# Fitting a two-helix minibinder to a plant kinase

Our starting design is a 64-residue minibinder made of two helices joined by a short loop. Its target is a non-specific serine/threonine protein kinase from Petrosaviidae, possibly just one domain of the protein.

Target sequence: MKVNVPGIENVTIYSYDELRSATGGFSTANKVGEGGFGSVYRGRLRDGTTVAIKVLSSESRQGVREFLTELTVISGILHENLVRLYGCCVEGTHRILVYNYLENNSLAQTLLGSGRSNIQFDWRTRVKICIGIARGLAFLHEEVQPHIVHRDIKASNILLDKDLTAKISDFGLARLLPANTTHVSTRVAGTM

Starting design: MEESERELEKEAKRLVKRFLKKAKELHRKGKLYTPEQFKNLVEFFRNFLKDAEEFRKEEEEKRR

Both binder helices lie along the target helix that runs from Trp123 to Glu142. The binder's two ends meet near the target's Trp123, while its loop rests by the target's Val149 and Arg151.

All structures and outcomes here are computed rather than measured, with each mutation judged by how its predicted interface scores. Every step makes one mutation in the binder and compares the result with the running best.

## Along the two helices

Problem: What does Phe44Ile, in the second helix, do to the starting design?

Solution: Predicted affinity falls sharply. Phe44 nestles among the target's Ile133, Ile153, Lys154 and Ala155, whereas the isoleucine variant cannot be placed on the target with confidence. Isoleucine is also hydrophobic, so the size and flat shape of the ring are probably what this site needs. Phe44 stays.

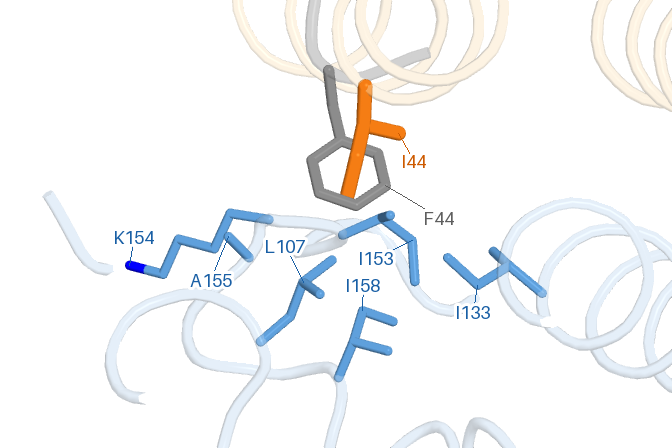
Phe44Ile near the target's Ile133, Ile153, Lys154 and Ala155, with the old side chain in gray, the new one in orange and target residues in blue. These views use one predicted model apiece and draw its polar contacts as dashes; the description keeps to bonds found in a majority of the models.

Problem: How does Glu5Gln, which removes a charge early in the first helix, fare?

Solution: The score is about the same. Glutamine still leans on the target's Trp123 but cannot form glutamate's salt bridge with Arg124. Farther along, binder Arg18 loses its salt bridge to target Glu142. Neither pairing seems essential, perhaps because water competes for surface charges. The starting design remains the running best.

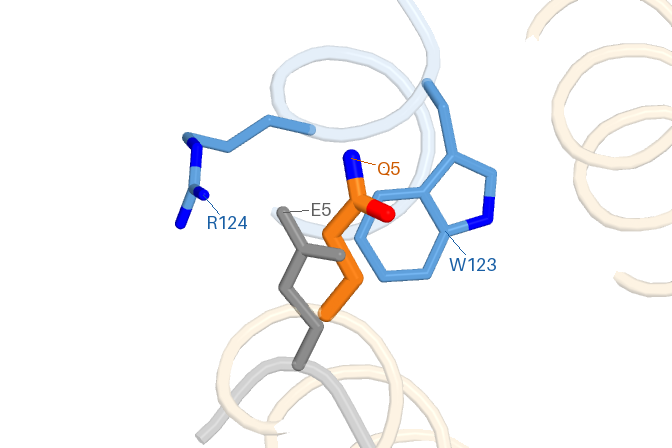
Glu5Gln beside the target's Trp123 and Arg124.

## In and around the loop

Problem: What happens with Leu26Ile, toward the end of the first helix?

Solution: The modelled interaction gets stronger. Leucine touches the target's His141, His147 and Val149, while isoleucine keeps only His141, and binder Phe19 picks up target Ala138. Branching closer to the backbone may let the helix settle differently, though the contacts alone do not explain the gain. This design becomes the running best.

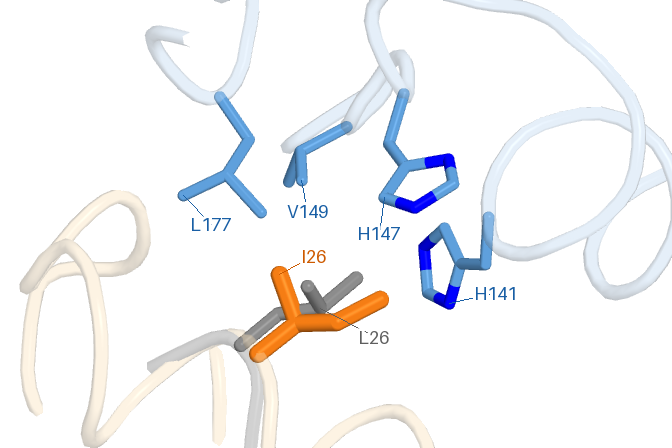
Leu26Ile with the target's His141, His147, Val149 and Leu177.

Problem: How does the loop respond to Leu32Val?

Solution: Predicted affinity holds steady. The shorter valine lets go of the target's Leu177 but retains Val149, Arg175 and the backbone hydrogen bond to Arg151. Binder Phe44 also gains contact with target Ala155. A backbone bond needs no particular side chain, which may help explain the tolerance. Leu32 is kept.

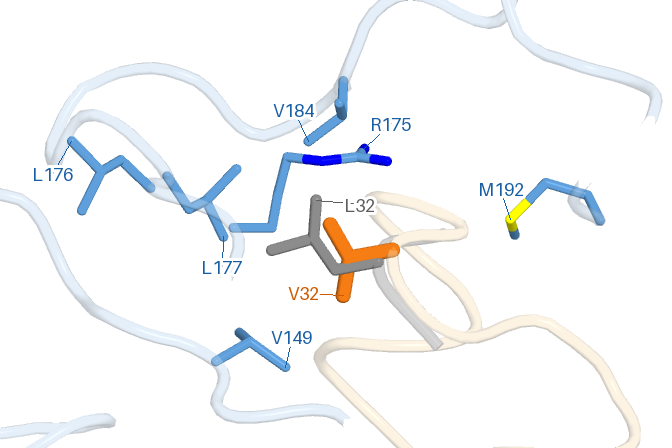
Leu32Val near the target's Val149, Arg175, Leu176 and Leu177.

## The target helix from Trp123 to His141

Problem: What is the effect of Leu15Met, midway along the first helix?

Solution: The modelled interaction hardly changes. Leucine covers the target's Ile131, Ala134 and Arg135, and methionine keeps all but Ala134. A flexible hydrophobic chain apparently does this job about as well as a branched one. The running best retains Leu15.

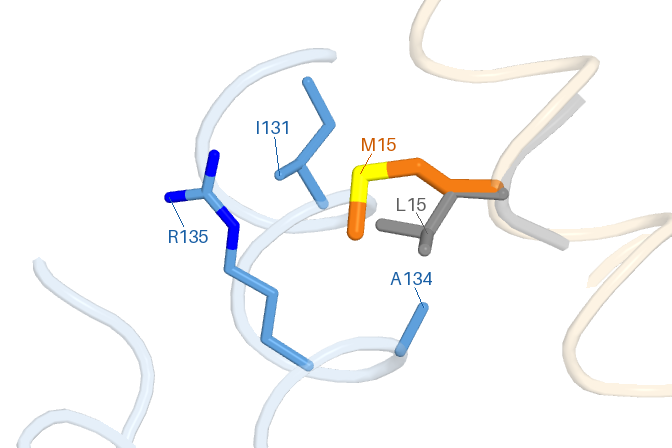
Leu15Met against the target's Ile131, Ala134 and Arg135.

Problem: What comes of Phe55Trp, late in the second helix?

Solution: The mutant is far inferior by the score. Phe55 sits against the target's Phe121, Asp122, Trp123 and Arg126, but tryptophan reaches only Trp123 and Arg126. Binder Phe48 also loses target Leu111. The larger ring system probably fits poorly and disturbs the packing along this helix, so Phe55 stays.

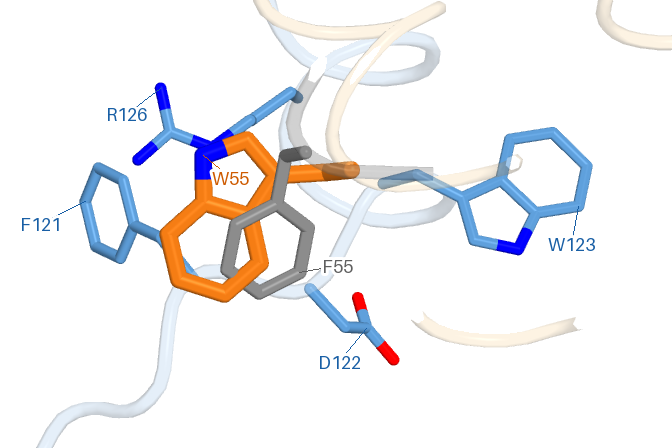
Phe55Trp with the target's Phe121, Asp122, Trp123 and Arg126.

Problem: What follows from Glu9Asp, which shortens an acidic side chain in the first helix?

Solution: This mutation is predicted to strengthen binding. Both residues rest on the target's Trp123, so the contacts offer no clear reason. One possibility is that aspartate, with the same charge and less flexibility, sits more comfortably beside the ring. Asp9 joins Ile26 in the running best.

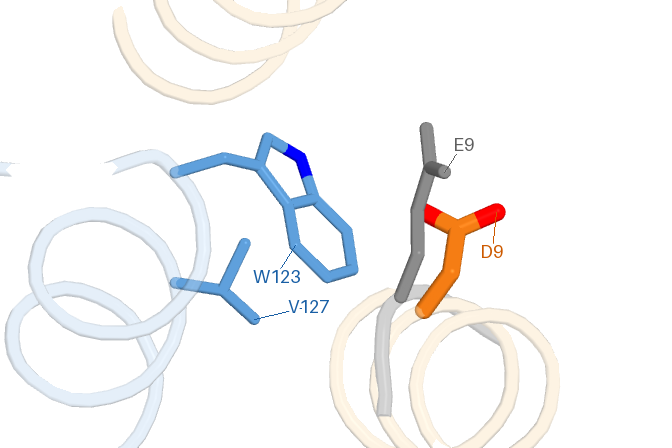
Glu9Asp near the target's Trp123 and Val127.

Problem: And Leu8Val, one position earlier?

Solution: The modelled interaction gets much weaker. Leucine spans the target's Trp123, Arg124, Val127, Lys128 and Ile131, while valine touches just Trp123 and Val127. Elsewhere, binder Ser4 loses its hydrogen bond to target Arg124, and binder Glu11 and Tyr33 lose their packing on target Ile131 and Arg151, respectively. Valine is probably too short for this patch, and it is also less at home in a helix. Leu8 remains.

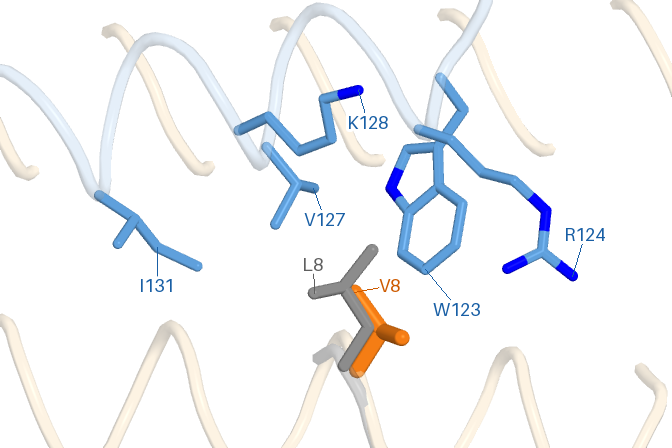
Leu8Val with the target's Trp123, Arg124, Val127, Lys128 and Ile131.

Problem: What does Phe19Leu do, farther along the first helix?

Solution: Predicted affinity rises. Phenylalanine contacts the target's Leu137, Ala138 and His141, whereas leucine settles on Ala134 and Leu137. Binder Lys22 now reaches target His141, and binder Ile26 reaches target His147 and Val149, although binder Tyr33 loses its hydrogen bond to His141. Removing the ring may let the neighboring side chains draw closer to the target. The running best now carries Asp9, Leu19 and Ile26.

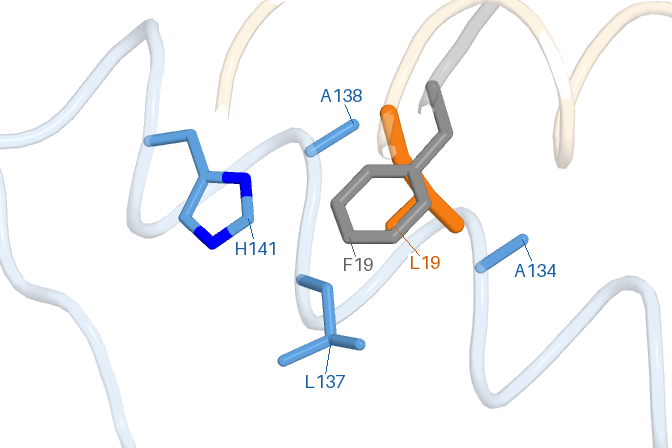
Phe19Leu beside the target's Ala134, Leu137, Ala138 and His141.

## The second helix at the target's Arg126

Problem: How does the design respond to Ala52Gly?

Solution: The change is predicted to weaken binding. Alanine's methyl group rests on the target's Arg126, while glycine only grazes Arg126 and Trp123. Losing that small piece of packing may matter, as may the flexibility glycine brings to a helix. Ala52 is retained.

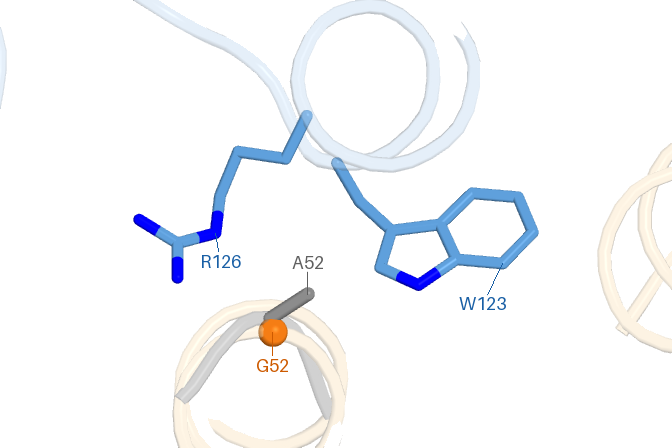
Ala52Gly near the target's Trp123 and Arg126.

Problem: What about Phe48Tyr, which adds a hydroxyl to the ring?

Solution: The two designs score about equally. Tyrosine keeps phenylalanine's contacts with the target's Leu107, Leu111, Arg126, Ile129 and Cys130, and adds a hydrogen bond to the backbone of Arg126. Binder Ala52, however, loses contact with that arginine. The new bond may only repay the cost of taking a hydroxyl out of water. Phe48 stays.

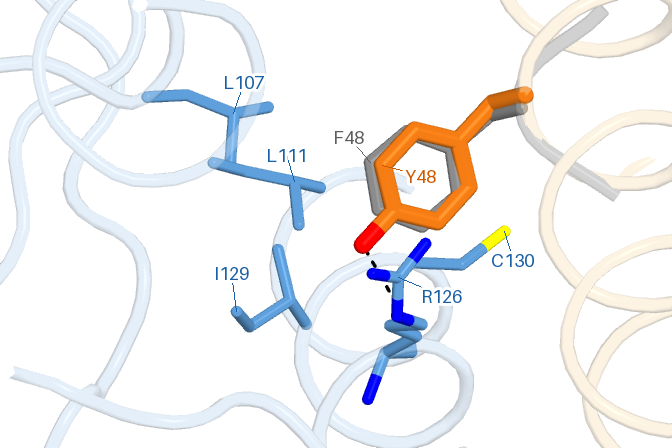
Phe48Tyr among the target's Leu107, Leu111, Arg126, Ile129 and Cys130.

## The early turns of the first helix

Problem: What is the result of Ser4Tyr, near the binder's N-terminus?

Solution: Predicted affinity is essentially unchanged. Serine hydrogen-bonds to the target's Arg124; tyrosine instead lies against that arginine and hydrogen-bonds to Lys128. Binder Leu8 meanwhile loses Arg124. This looks like an even trade at the rim of the interface, and the running best keeps Ser4.

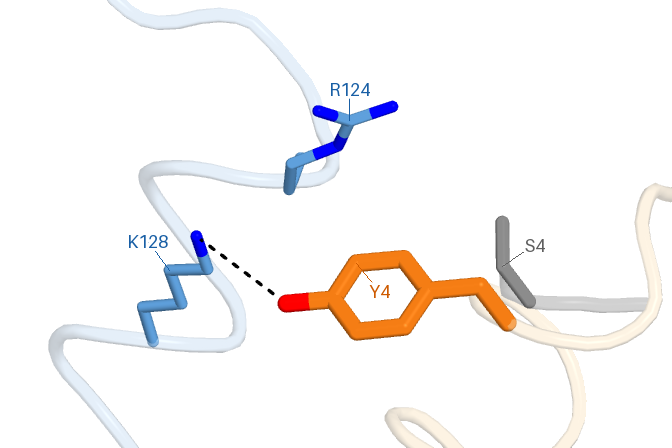
Ser4Tyr with the target's Arg124 and Lys128.

Problem: How does Glu11Tyr, an aromatic in place of an acid, compare?

Solution: It is neither superior nor inferior by the score. Tyrosine preserves the packing on the target's Ile131 but gives up the salt bridge to Arg135. Binder Leu15 gains target Ala134, while binder Leu8, Lys22 and Ile26 lose target Lys128, His141 and His147, respectively. This salt bridge, too, appears dispensable. Glu11 remains.

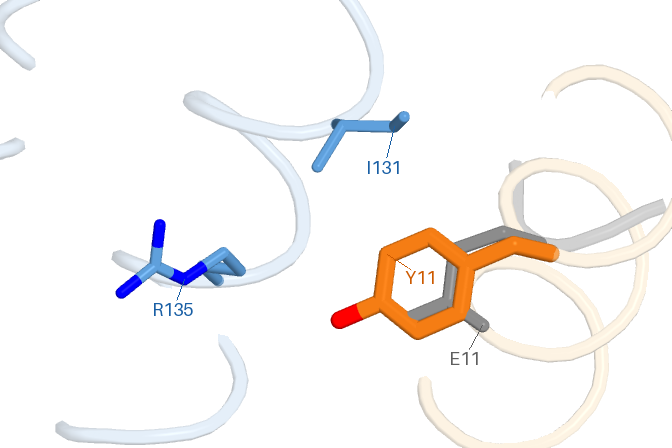
Glu11Tyr beside the target's Ile131 and Arg135.

Problem: What does the added bulk of Ala12Val do?

Solution: The modelled interaction stays about as strong. Alanine touches only the target's Ile131, and valine extends to Val127 and Cys130, while binder Lys22 loses target His141. There seems to be room here, but valine's poorer fit to helical geometry may offset the extra packing. Ala12 is kept.

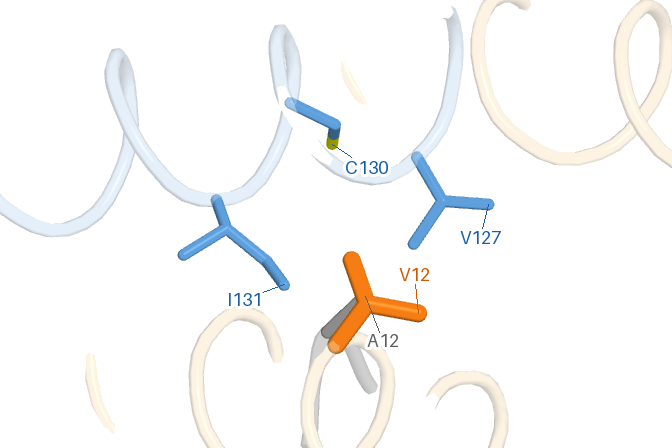
Ala12Val against the target's Val127, Cys130 and Ile131.

## The loop's flanks and the Val127 patch

Problem: What happens with Gly30Thr, where the first helix ends?

Solution: The score barely moves. Glycine and threonine alike just brush the target's Leu177. Binder Tyr33 regains its hydrogen bond to target His141, while binder Lys22 loses His141 and binder Ile26 loses target His147 and Leu177. Position 30 seems too peripheral to contribute much, and glycine stays.

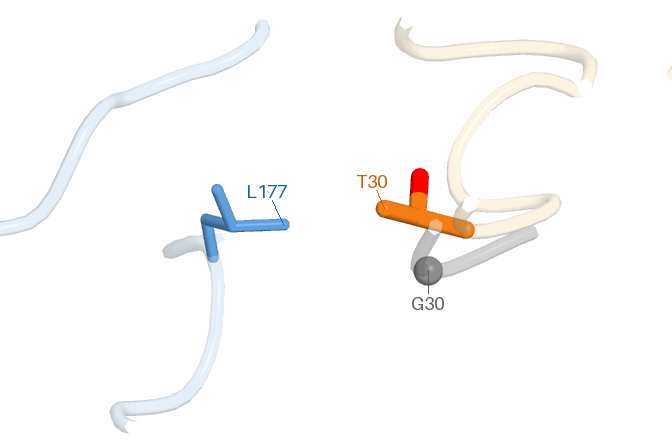
Gly30Thr near the target's Leu177.

Problem: How does Gln37Glu, which puts a charge early in the second helix, fare?

Solution: Predicted affinity falls steeply. Glutamine lies against the target's Arg151 and hydrogen-bonds to it; glutamate keeps the packing and forms a salt bridge. Binder Tyr33 regains its bond to target His141, but binder Lys22, Ile26 and Lys29 lose target His141, His147 and Leu177, respectively. Similar losses accompany Gly30Thr at no cost, so the contacts do not readily explain the drop. Shielding a carboxylate from water may cost more than the salt bridge returns. Gln37 stays.

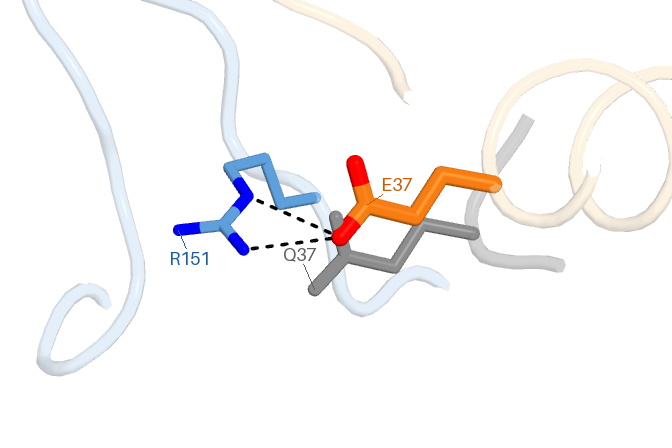
Gln37Glu beside the target's Arg151.

Problem: What does Leu32Val do now that Asp9 and Leu19 are in place?

Solution: Once again, predicted binding is little changed. Valine keeps the target's Val149 and the backbone hydrogen bond to Arg151, but this time loses Arg175 as well as Leu177. Binder Phe44 gains target Ala155, and binder Lys22, Ile26 and Lys29 shed the same contacts as in the previous step. The loop's outer contacts appear to count for little. Leu32 remains.

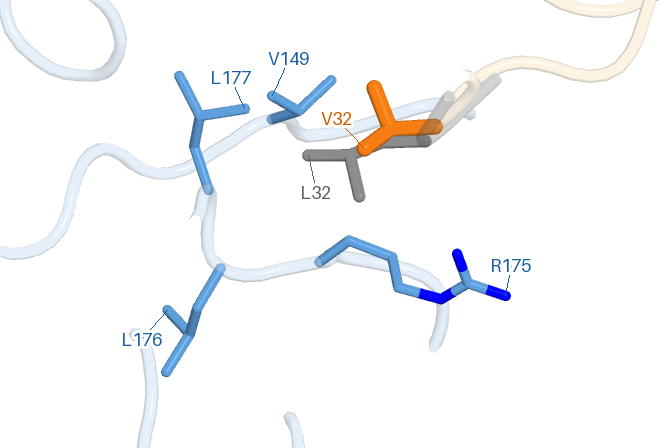
Leu32Val with the target's Val149, Arg175, Leu176 and Leu177.

Problem: What is the effect of Leu8Met, back in the first helix?

Solution: The mutant is on a par with the running best by the score. Methionine gives up the target's Trp123 and Ile131 but holds Arg124, Val127 and Lys128. Valine at this position loses both Arg124 and Lys128, so the comparison suggests that reaching those side chains, or suiting the helix, matters more than leucine's exact shape. Leu8 is kept.

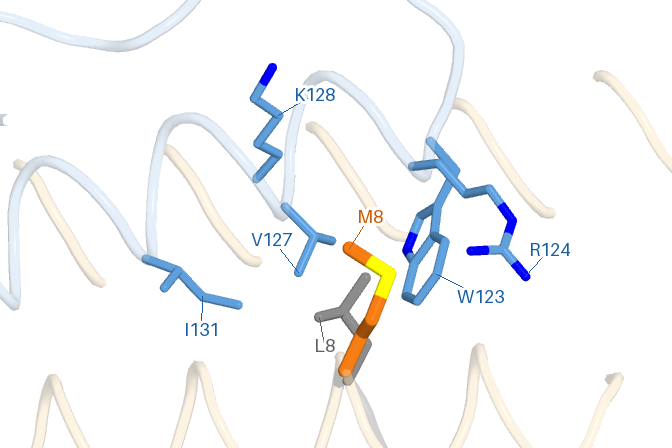
Leu8Met among the target's Trp123, Arg124, Val127, Lys128 and Ile131.

## The whole interface

The best design overall carries Glu9Asp, Phe19Leu and Leu26Ile. It is far superior to the starting design by the score, and its interface is predicted with confidence.

Final design: MEESERELDKEAKRLVKRLLKKAKEIHRKGKLYTPEQFKNLVEFFRNFLKDAEEFRKEEEEKRR

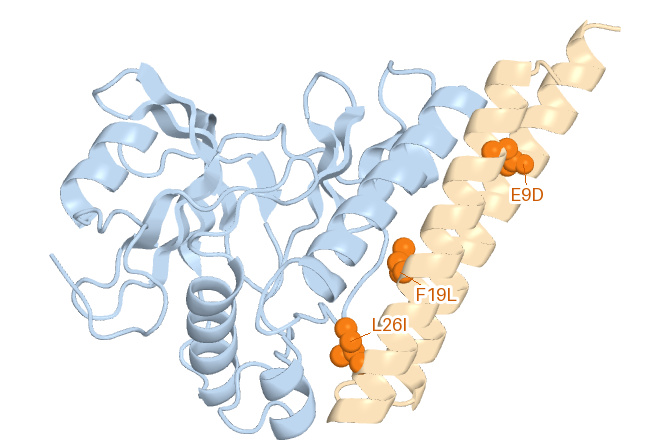
The final complex, with the target in pale blue, the binder in pale orange and the side chains that differ from the start as orange spheres.

For this target, the predictions favor a largely hydrophobic binder face with closely matched side chains. On the binder's second helix, that means phenylalanine at 44 by the target's Ile153, phenylalanine at 55 by the target's Phe121, and phenylalanine or tyrosine at 48. Alanine suits position 52, and neutral glutamine suits 37, opposite the target's Arg151. Binder Leu41, Phe45 and Leu49 also line this face but are untested.

On the binder's first helix, the predictions favor leucine or methionine at 8 and 15, aspartate at 9 beside the target's Trp123, leucine at 19 over the target's Leu137, and isoleucine at 26 near the target's His141. Binder positions 4, 5, 11, 12, 30 and 32 accept the alternatives tried without a clear gain.

The modelled results argue against trimming Leu8 to valine or Ala52 to glycine, replacing Phe44 with isoleucine, enlarging Phe55 to tryptophan, and putting glutamate at 37. They also caution against choosing a side chain just because it adds a hydrogen bond or salt bridge, since size and fit appear to matter more on this surface.